Q: What are the two sequences?

A: The target is the copper homeostasis protein CutC from Sharpea azabuensis, possibly just one domain of it: MMIEICCGSYEDGMNTYYGGAKRIELNSALYLGGLSPSVSTLKLLKAKTDLKIICMVRPRGAGFCYDDNEFIQMKEEAKYFLENSADGLAFGFLNDNKTINILDSFLILRLQSHMMKIL

The starting design is a 70-residue minibinder: LPPWRPVKLEEPRADDPAGRDSVLVTALLRVLRSTRKGWTIEVEYRGRIYRYFVPRGVGLDSDSIRLVLP

This is the structural model for those sequences.
Amino acid sequence: MMIEICCGSYEDGMNTYYGGAKRIELNSALYLGGLSPSVSTLKLLKAKTDLKIICMVRPRGAGFCYDDNEFIQMKEEAKYFLENSADGLAFGFLNDNKTINILDSFLILRLQSHMMKIL
Amino acid sequence: LPPWRPVKLEEPRADDPAGRDSVLVTALLRVLRSTRKGWTIEVEYRGRIYRYFVPRGVGLDSDSIRLVLP
Repeated sequence: MMIEICCGSYEDGMNTYYGGAKRIELNSALYLGGLSPSVSTLKLLKAKTDLKIICMVRPRGAGFCYDDNEFIQMKEEAKYFLENSADGLAFGFLNDNKTINILDSFLILRLQSHMMKIL
Repeated sequence: LPPWRPVKLEEPRADDPAGRDSVLVTALLRVLRSTRKGWTIEVEYRGRIYRYFVPRGVGLDSDSIRLVLP
């Protein structure tokens, strides 16, 4: 059995690792419900631990319905996390009516699959 | 010893293009220690006990602690 624990900083990740976790969801700004972490935090934790690290991809706190510019940013951040040894991504996309945005979700998952093949 | 309490744990979802529903399972949780930095907890599931640290700023709930099944 493995448990994934949400972490909001480098210190959180290190303390959680020493406390017995083998997998985390890495965030920043937990007080906003968790935003994308810095890549520096990811790189430090990967260098210091053998954690499986799932990176949040969330550029802002106001819901999960993003415009085109925000989606471009999210794709670039997702790519950079995967290039820096993230074991996966956490994300969510909603349409205006609160249903799942299947297209945006599929595009991010396709990017993840492609990057895992070449890394 | 602190008492066990039931908790729902959620299976994490990293790769779902359709955004499927999470699976919730019931485990037992007890807090051994609470500090400014977080909680030292034990989780009992299917007869095994596991010890973890949960940082301050997240909860002891399915949004912050997720079960990864094989």

Q: Where does the binder sit?

A: Its fifth strand pairs with the target's N-terminal strand, with backbone hydrogen bonds to target Met2, Glu4 and Cys6. Binder side chains cover the target's nonpolar Met1, Ile3 and Ile5 and reach the helix bearing Glu11, Asp12, Asn15 and Thr16. All structures and binding effects here are computed, not measured.

Q: Binder Pro12, in the first strand, rests against target Glu4. What does p.Pro12Lys do?

A: Predicted binding is improved, and this variant becomes the current lead. Lys12 forms a salt bridge with Glu4, though it also lies near the target's positive Arg23. Elsewhere, binder Ala18 gains contact with target Phe91, while binder Lys37 loses its salt bridge to target Glu11. A positive charge may suit this spot, or the strand may do better without proline.

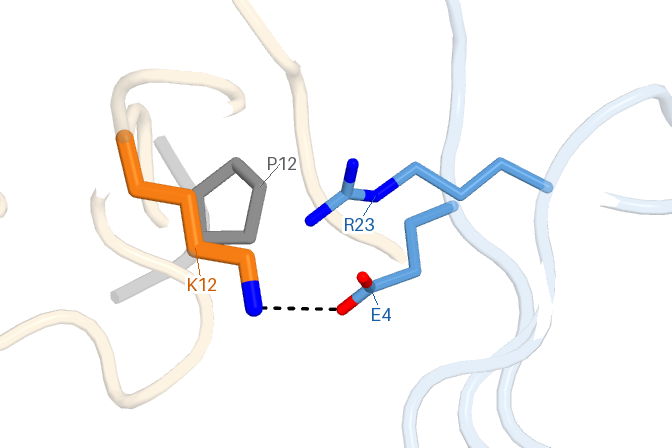
The p.Pro12Lys replacement beside target Glu4 and Arg23, with the old side chain gray, the new one orange and target residues blue. Here and below, any dashes link polar atoms that lie close in one sampled model; only those that persist from model to model count as bonds in the text.

Q: Binder Phe53, in the fourth strand, lies against target Asn15. How does p.Phe53His fare?

A: Predicted binding is unchanged. Histidine touches both Asn15 and Thr16 of the target, so a more polar ring seems to serve equally well. The lead keeps phenylalanine.

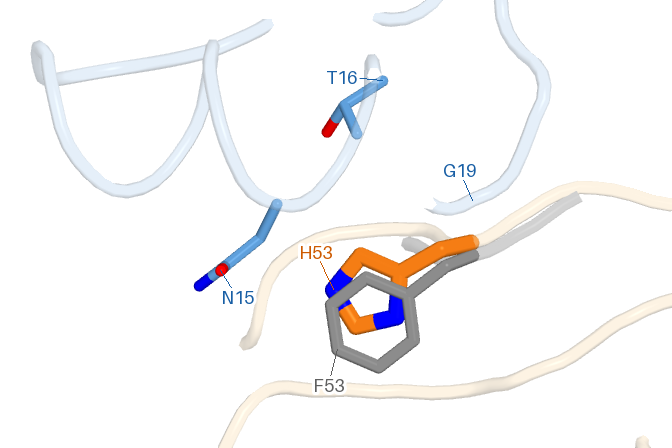
The p.Phe53His replacement with target Asn15, Thr16 and Gly19.

Q: Gly57, in a binder loop, only grazes target Leu30. What about p.Gly57Leu?

A: It comes out level in the prediction and is not kept. Leucine also just brushes Leu30, so the added bulk apparently finds little to cover.

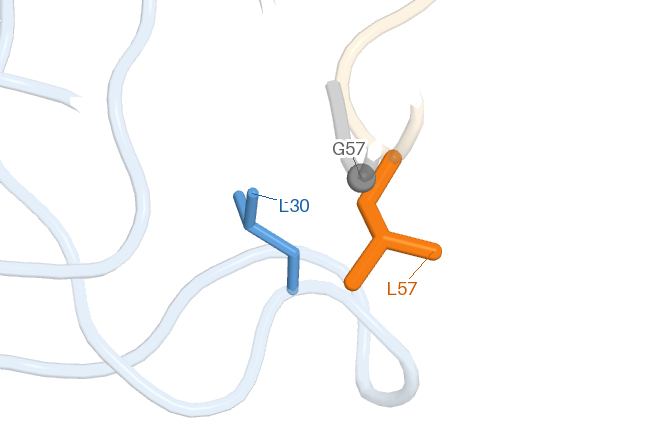
The p.Gly57Leu replacement near target Leu30.

Q: Back at binder Phe53, against target Asn15, what happens with p.Phe53Asp?

A: This is expected to hurt, so Phe53 stays. Aspartate leaves Asn15 and touches target Gly19 instead. Since histidine is tolerated, this stretch of helix probably favors a broad ring over a short, charged group.

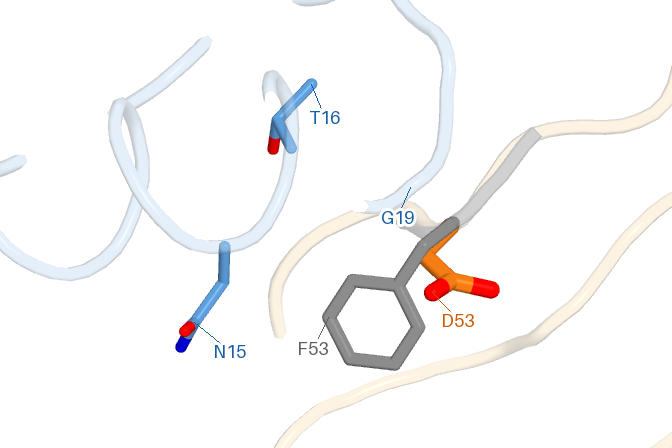
The p.Phe53Asp replacement with target Asn15, Thr16 and Gly19.

Q: Binder Ala18, in a loop, contacts target Phe91. Does p.Ala18Val matter?

A: The prediction shows no real difference, and alanine remains. Valine reaches target Ala90 as well as Phe91, but the extra contact brings no evident benefit.

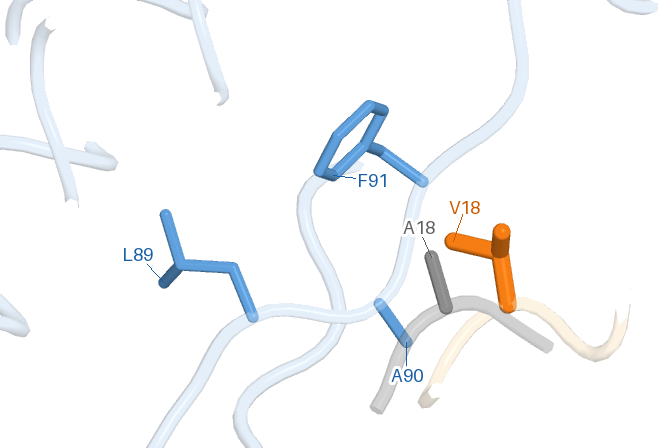
The p.Ala18Val replacement with target Leu89, Ala90 and Phe91.

Q: Binder Leu67, in the fifth strand, sits against target Met1 and Ile3. What follows from p.Leu67Glu?

A: It is predicted to impair binding severely and is dropped. The binder can no longer be placed reliably on the target. Burying a carboxylate among nonpolar side chains, with no partner to offset the loss of water, is the likely cost.

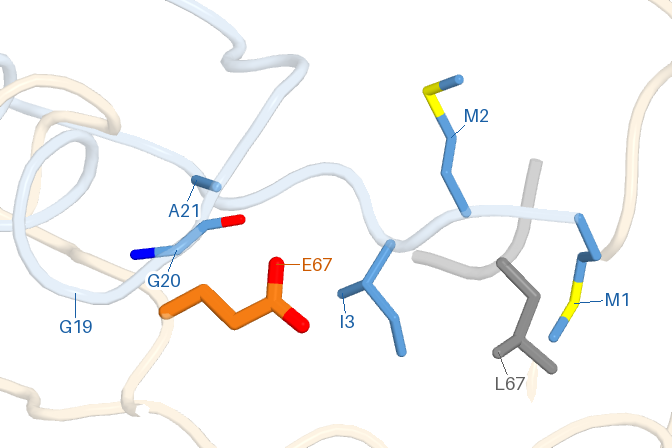
The p.Leu67Glu variant laid onto the earlier pose, with target Met1, Met2, Ile3, Gly19, Gly20 and Ala21.

Q: Binder Lys12 pairs with target Glu4, close to target Arg23. How does p.Lys12Arg compare?

A: Predicted binding is about the same, so lysine stays. Arginine only skims target Glu4 and Glu25, while the bridge from binder Lys37 to target Glu11 returns. That may compensate, or the salt bridge at position 12 may matter less than having a positive, non-proline residue there.

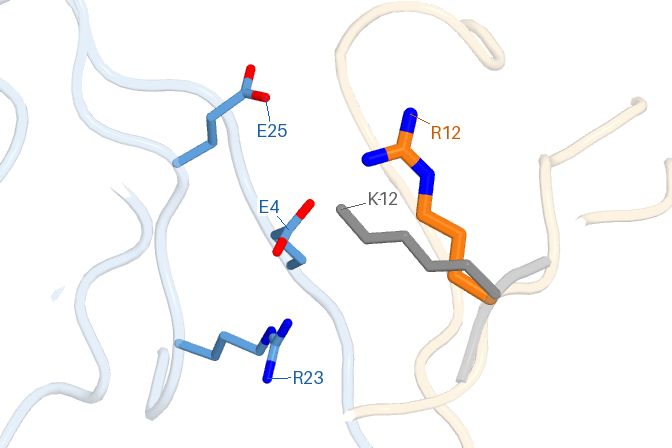
The p.Lys12Arg replacement with target Glu4, Arg23 and Glu25.

Q: Binder Arg66, in the fifth strand, has a backbone hydrogen bond to target Glu4 and salt bridges to Glu4 and Glu25. What does p.Arg66Asp do?

A: The variant comes out even in the prediction and is not adopted. The salt bridges go and aspartate sits near the like-charged Glu4, but the backbone bond survives. The main chain may be what counts here, although new contacts, including binder Ala14 with target Arg23, could mask a loss.

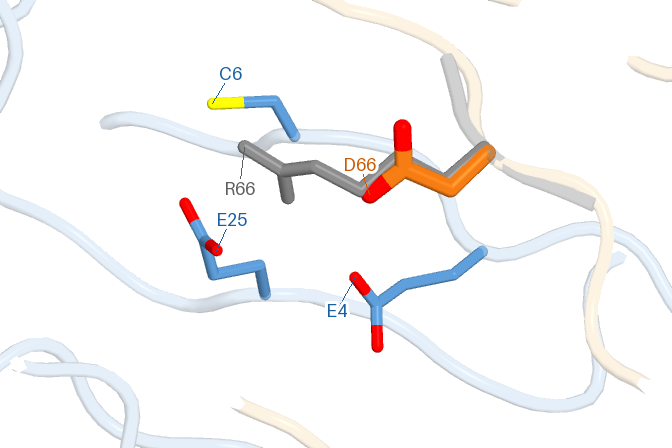
The p.Arg66Asp replacement with target Glu4, Cys6 and Glu25.

Q: Binder Val43, in the third strand, touches target Ile3. And p.Val43Asp?

A: It falls far behind in the prediction, with no trustworthy arrangement of the complex, so valine stays. A charge is probably poorly tolerated against Ile3, and aspartate, a weak strand former, may also unsettle the binder's sheet.

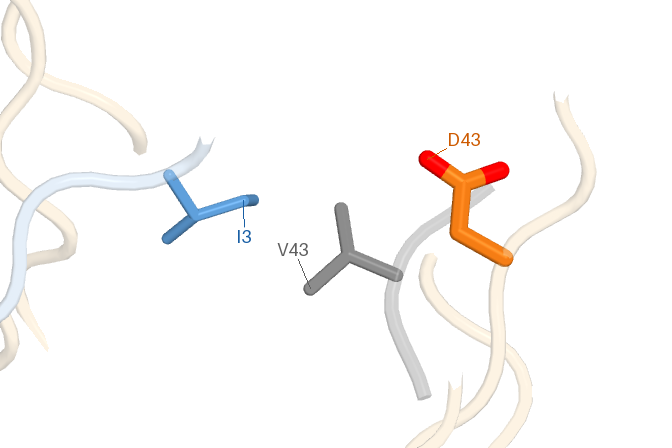
The p.Val43Asp variant laid onto the earlier pose, with target Ile3.

Q: Binder Tyr50, in the fourth strand, covers target Met1 and Ile3. What is the effect of p.Tyr50Phe?

A: It is expected to help, and it joins Lys12 in the current lead. The ring keeps both contacts. Binder Pro55 now meets target Cys7 and the Lys37 salt bridge returns, while binder Leu67 loses touch with target Met1. Removing the hydroxyl plausibly makes a better match for this nonpolar patch.

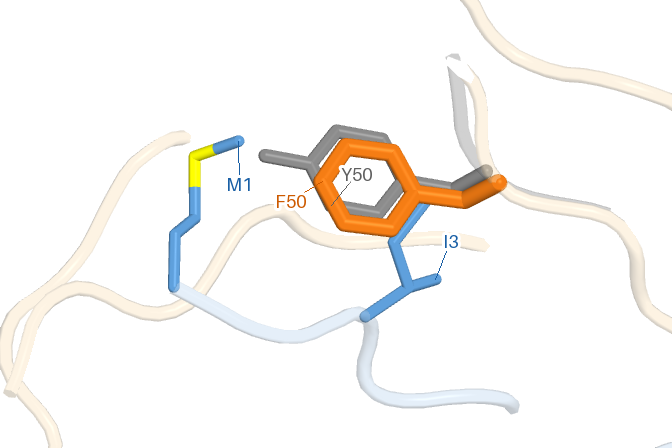
The p.Tyr50Phe replacement with target Met1 and Ile3.

Q: Binder Val58, in a loop, now makes only glancing contact with target Leu30. What about p.Val58Ala?

A: This variant comes out ahead in the prediction and becomes the current lead. Alanine lightly touches target Cys6 and Leu30. Such faint contacts do not explain the gain, though a smaller residue might let the loop settle more easily.

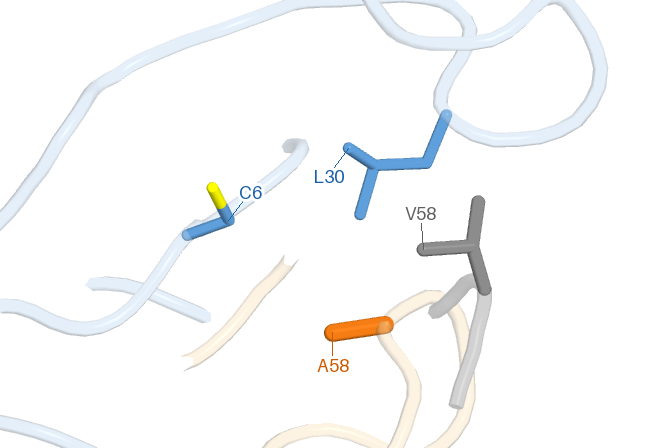
The p.Val58Ala replacement with target Cys6 and Leu30, the old binder laid onto the new pose.

Q: Binder Arg51, in the fourth strand, just brushes target Gly19. How does p.Arg51His do?

A: Predicted binding is unchanged, and arginine is retained. Histidine is equally marginal beside Gly19, suggesting that the position contributes little.

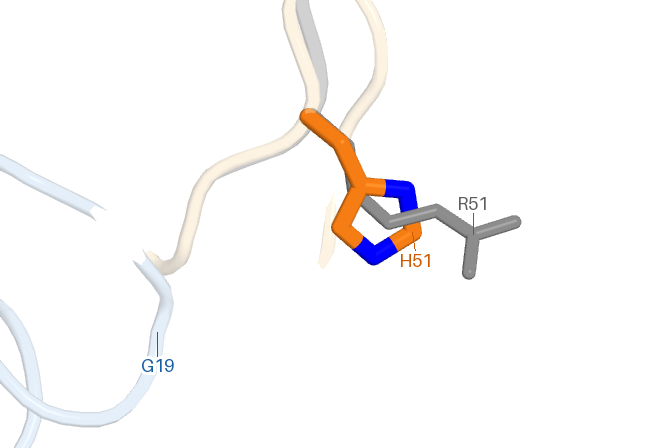
The p.Arg51His replacement near target Gly19.

Q: Binder Ile65, in the fifth strand, lightly touches target Ile3 and Glu4. What happens with p.Ile65Arg?

A: Predicted binding is sharply reduced, so isoleucine stays. The binder shifts to another pose, where arginine has no consistent contact with the target. A long, charged side chain probably cannot fit where the strands meet, however light the original contact looks.

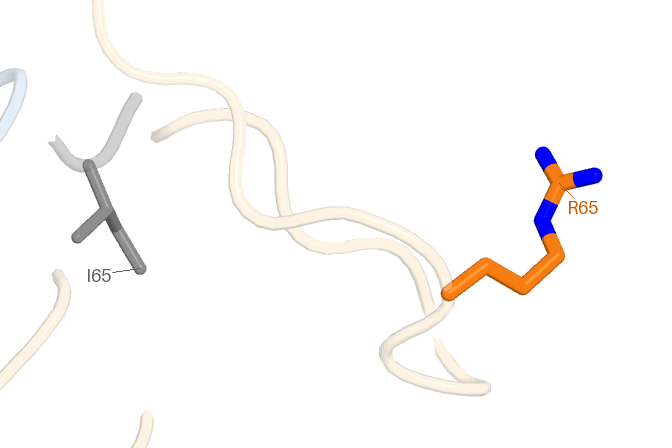
The p.Ile65Arg replacement, the old binder laid onto the new pose, with no target residue close enough to draw.

Q: Binder Arg48, in the fourth strand, is just within reach of target Met1. What does p.Arg48Glu change?

A: Essentially nothing in predicted binding, and it is not carried forward. Glutamate grazes Met1 too, so charge seems unimportant at this edge.

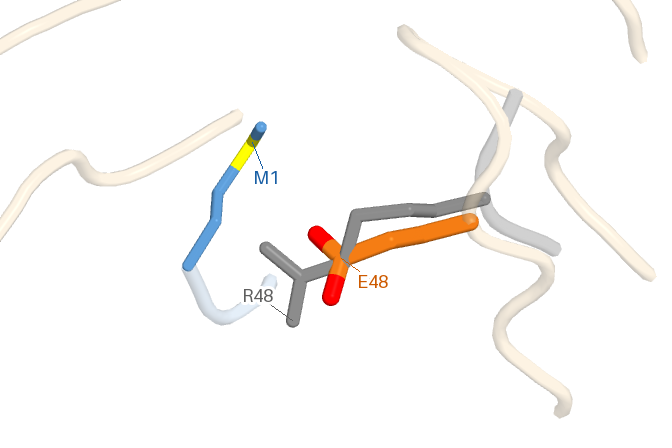
The p.Arg48Glu replacement near target Met1.

Q: Binder Tyr52, in the fourth strand, contacts target Ile3, Ile5, Gly20 and Ala21. How does p.Tyr52Val fare?

A: It is predicted to improve binding and enters the current lead. Valine gives up Gly20 but keeps the others. Binder Ile65 now rests against target Ile3 and Ile5, and binder Phe50 reaches target Met2, although binder Leu67 loses Ile3. The compact, strand-favoring valine may let its neighbors move closer.

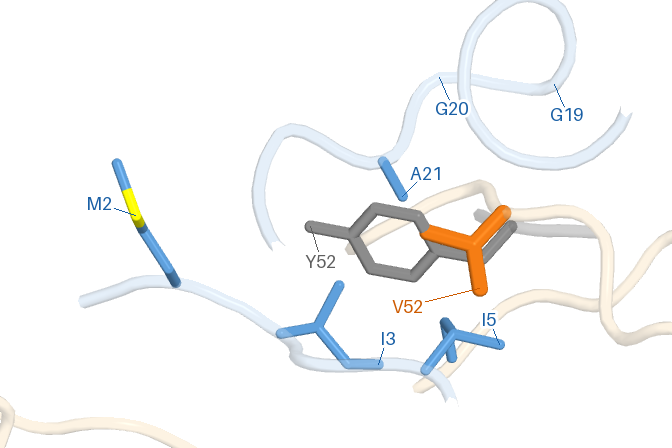
The p.Tyr52Val replacement with target Met2, Ile3, Ile5, Gly19, Gly20 and Ala21.

Q: Binder Val54, in the same strand, lies against target Ile5. What about p.Val54Tyr?

A: It comes out behind in the prediction, and valine remains. Tyrosine still touches Ile5, but the surrounding contacts rearrange. Among the losses, binder Phe50, Pro55 and Ile65 part from target Met2, Cys7 and Ile3, respectively. Despite some gains, the large ring probably crowds the interface.

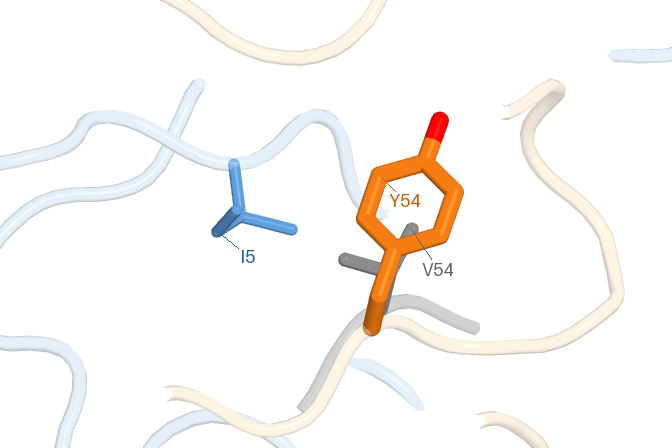
The p.Val54Tyr replacement with target Ile5.

Q: Binder Arg66 still bonds to the backbone of target Glu4 and forms salt bridges with Glu4 and Glu25. What does p.Arg66Ile do?

A: Predicted binding holds steady, and the lead keeps arginine. Isoleucine retains only the backbone bond. Together with the aspartate variant, this suggests that strand pairing matters more here than charge.

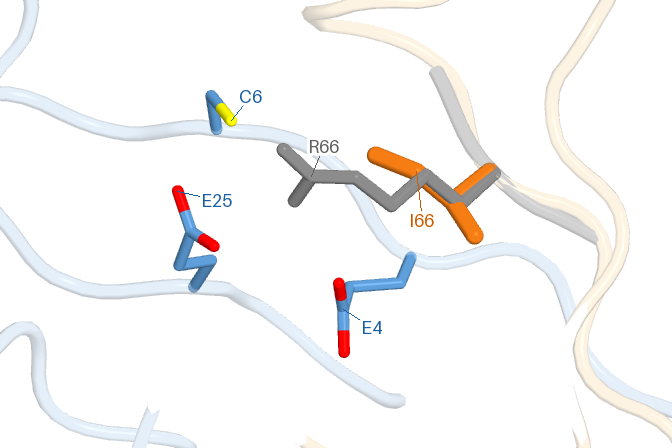
The p.Arg66Ile replacement with target Glu4, Cys6 and Glu25.

Q: Binder Asp63, in a loop, has slight contact with target Cys6. And p.Asp63Glu?

A: It is expected neither to help nor to hurt, and is not kept. Glutamate is similarly peripheral to Cys6, so its extra length appears to add nothing.

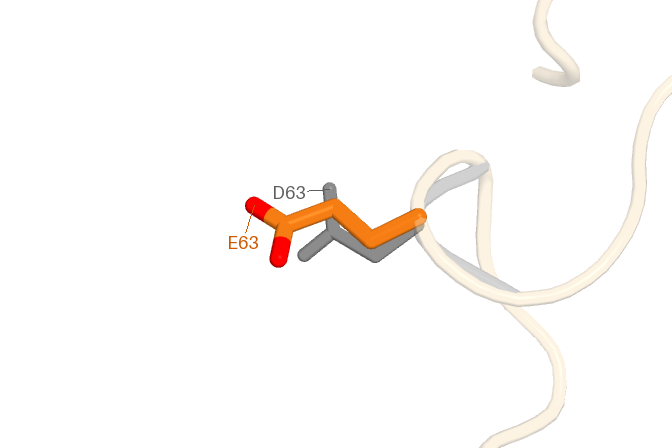
The p.Asp63Glu replacement, with no target residue close enough to draw.

Q: Which design is best overall?

A: The one carrying p.Pro12Lys, p.Tyr50Phe, p.Tyr52Val and p.Val58Ala. It comes out far ahead of the start in the prediction, with a confidently modelled interface: LPPWRPVKLEEKRADDPAGRDSVLVTALLRVLRSTRKGWTIEVEYRGRIFRVFVPRGAGLDSDSIRLVLP

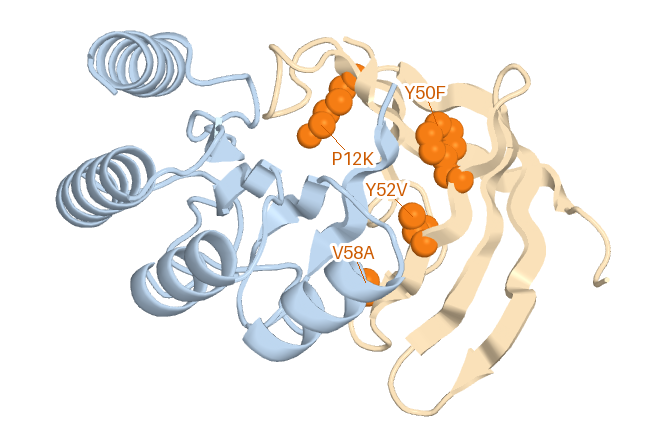
The whole final complex, with the target pale blue, the binder pale orange and side chains that differ from the start as orange spheres.

Q: What does this target want from a binder?

A: The predictions favor a strand whose backbone, at binder positions 64, 66 and 68, pairs with target Cys6, Glu4 and Met2, alongside a nonpolar surface over target Met1, Ile3 and Ile5. On the binder, that means aliphatic residues at 43, 65 and 67, phenylalanine at 50, and compact valines at 52 and 54. They also favor a ring at 53 against the target's helix, alanine at 58, and lysine or arginine at 12 near target Glu4.

Binder positions 18, 48, 51, 57, 63 and 66 tolerate the replacements tried. The predictions argue against tyrosine at 50, 52 or 54, aspartate at 53 and, most strongly, charged side chains at 43, 65 or 67.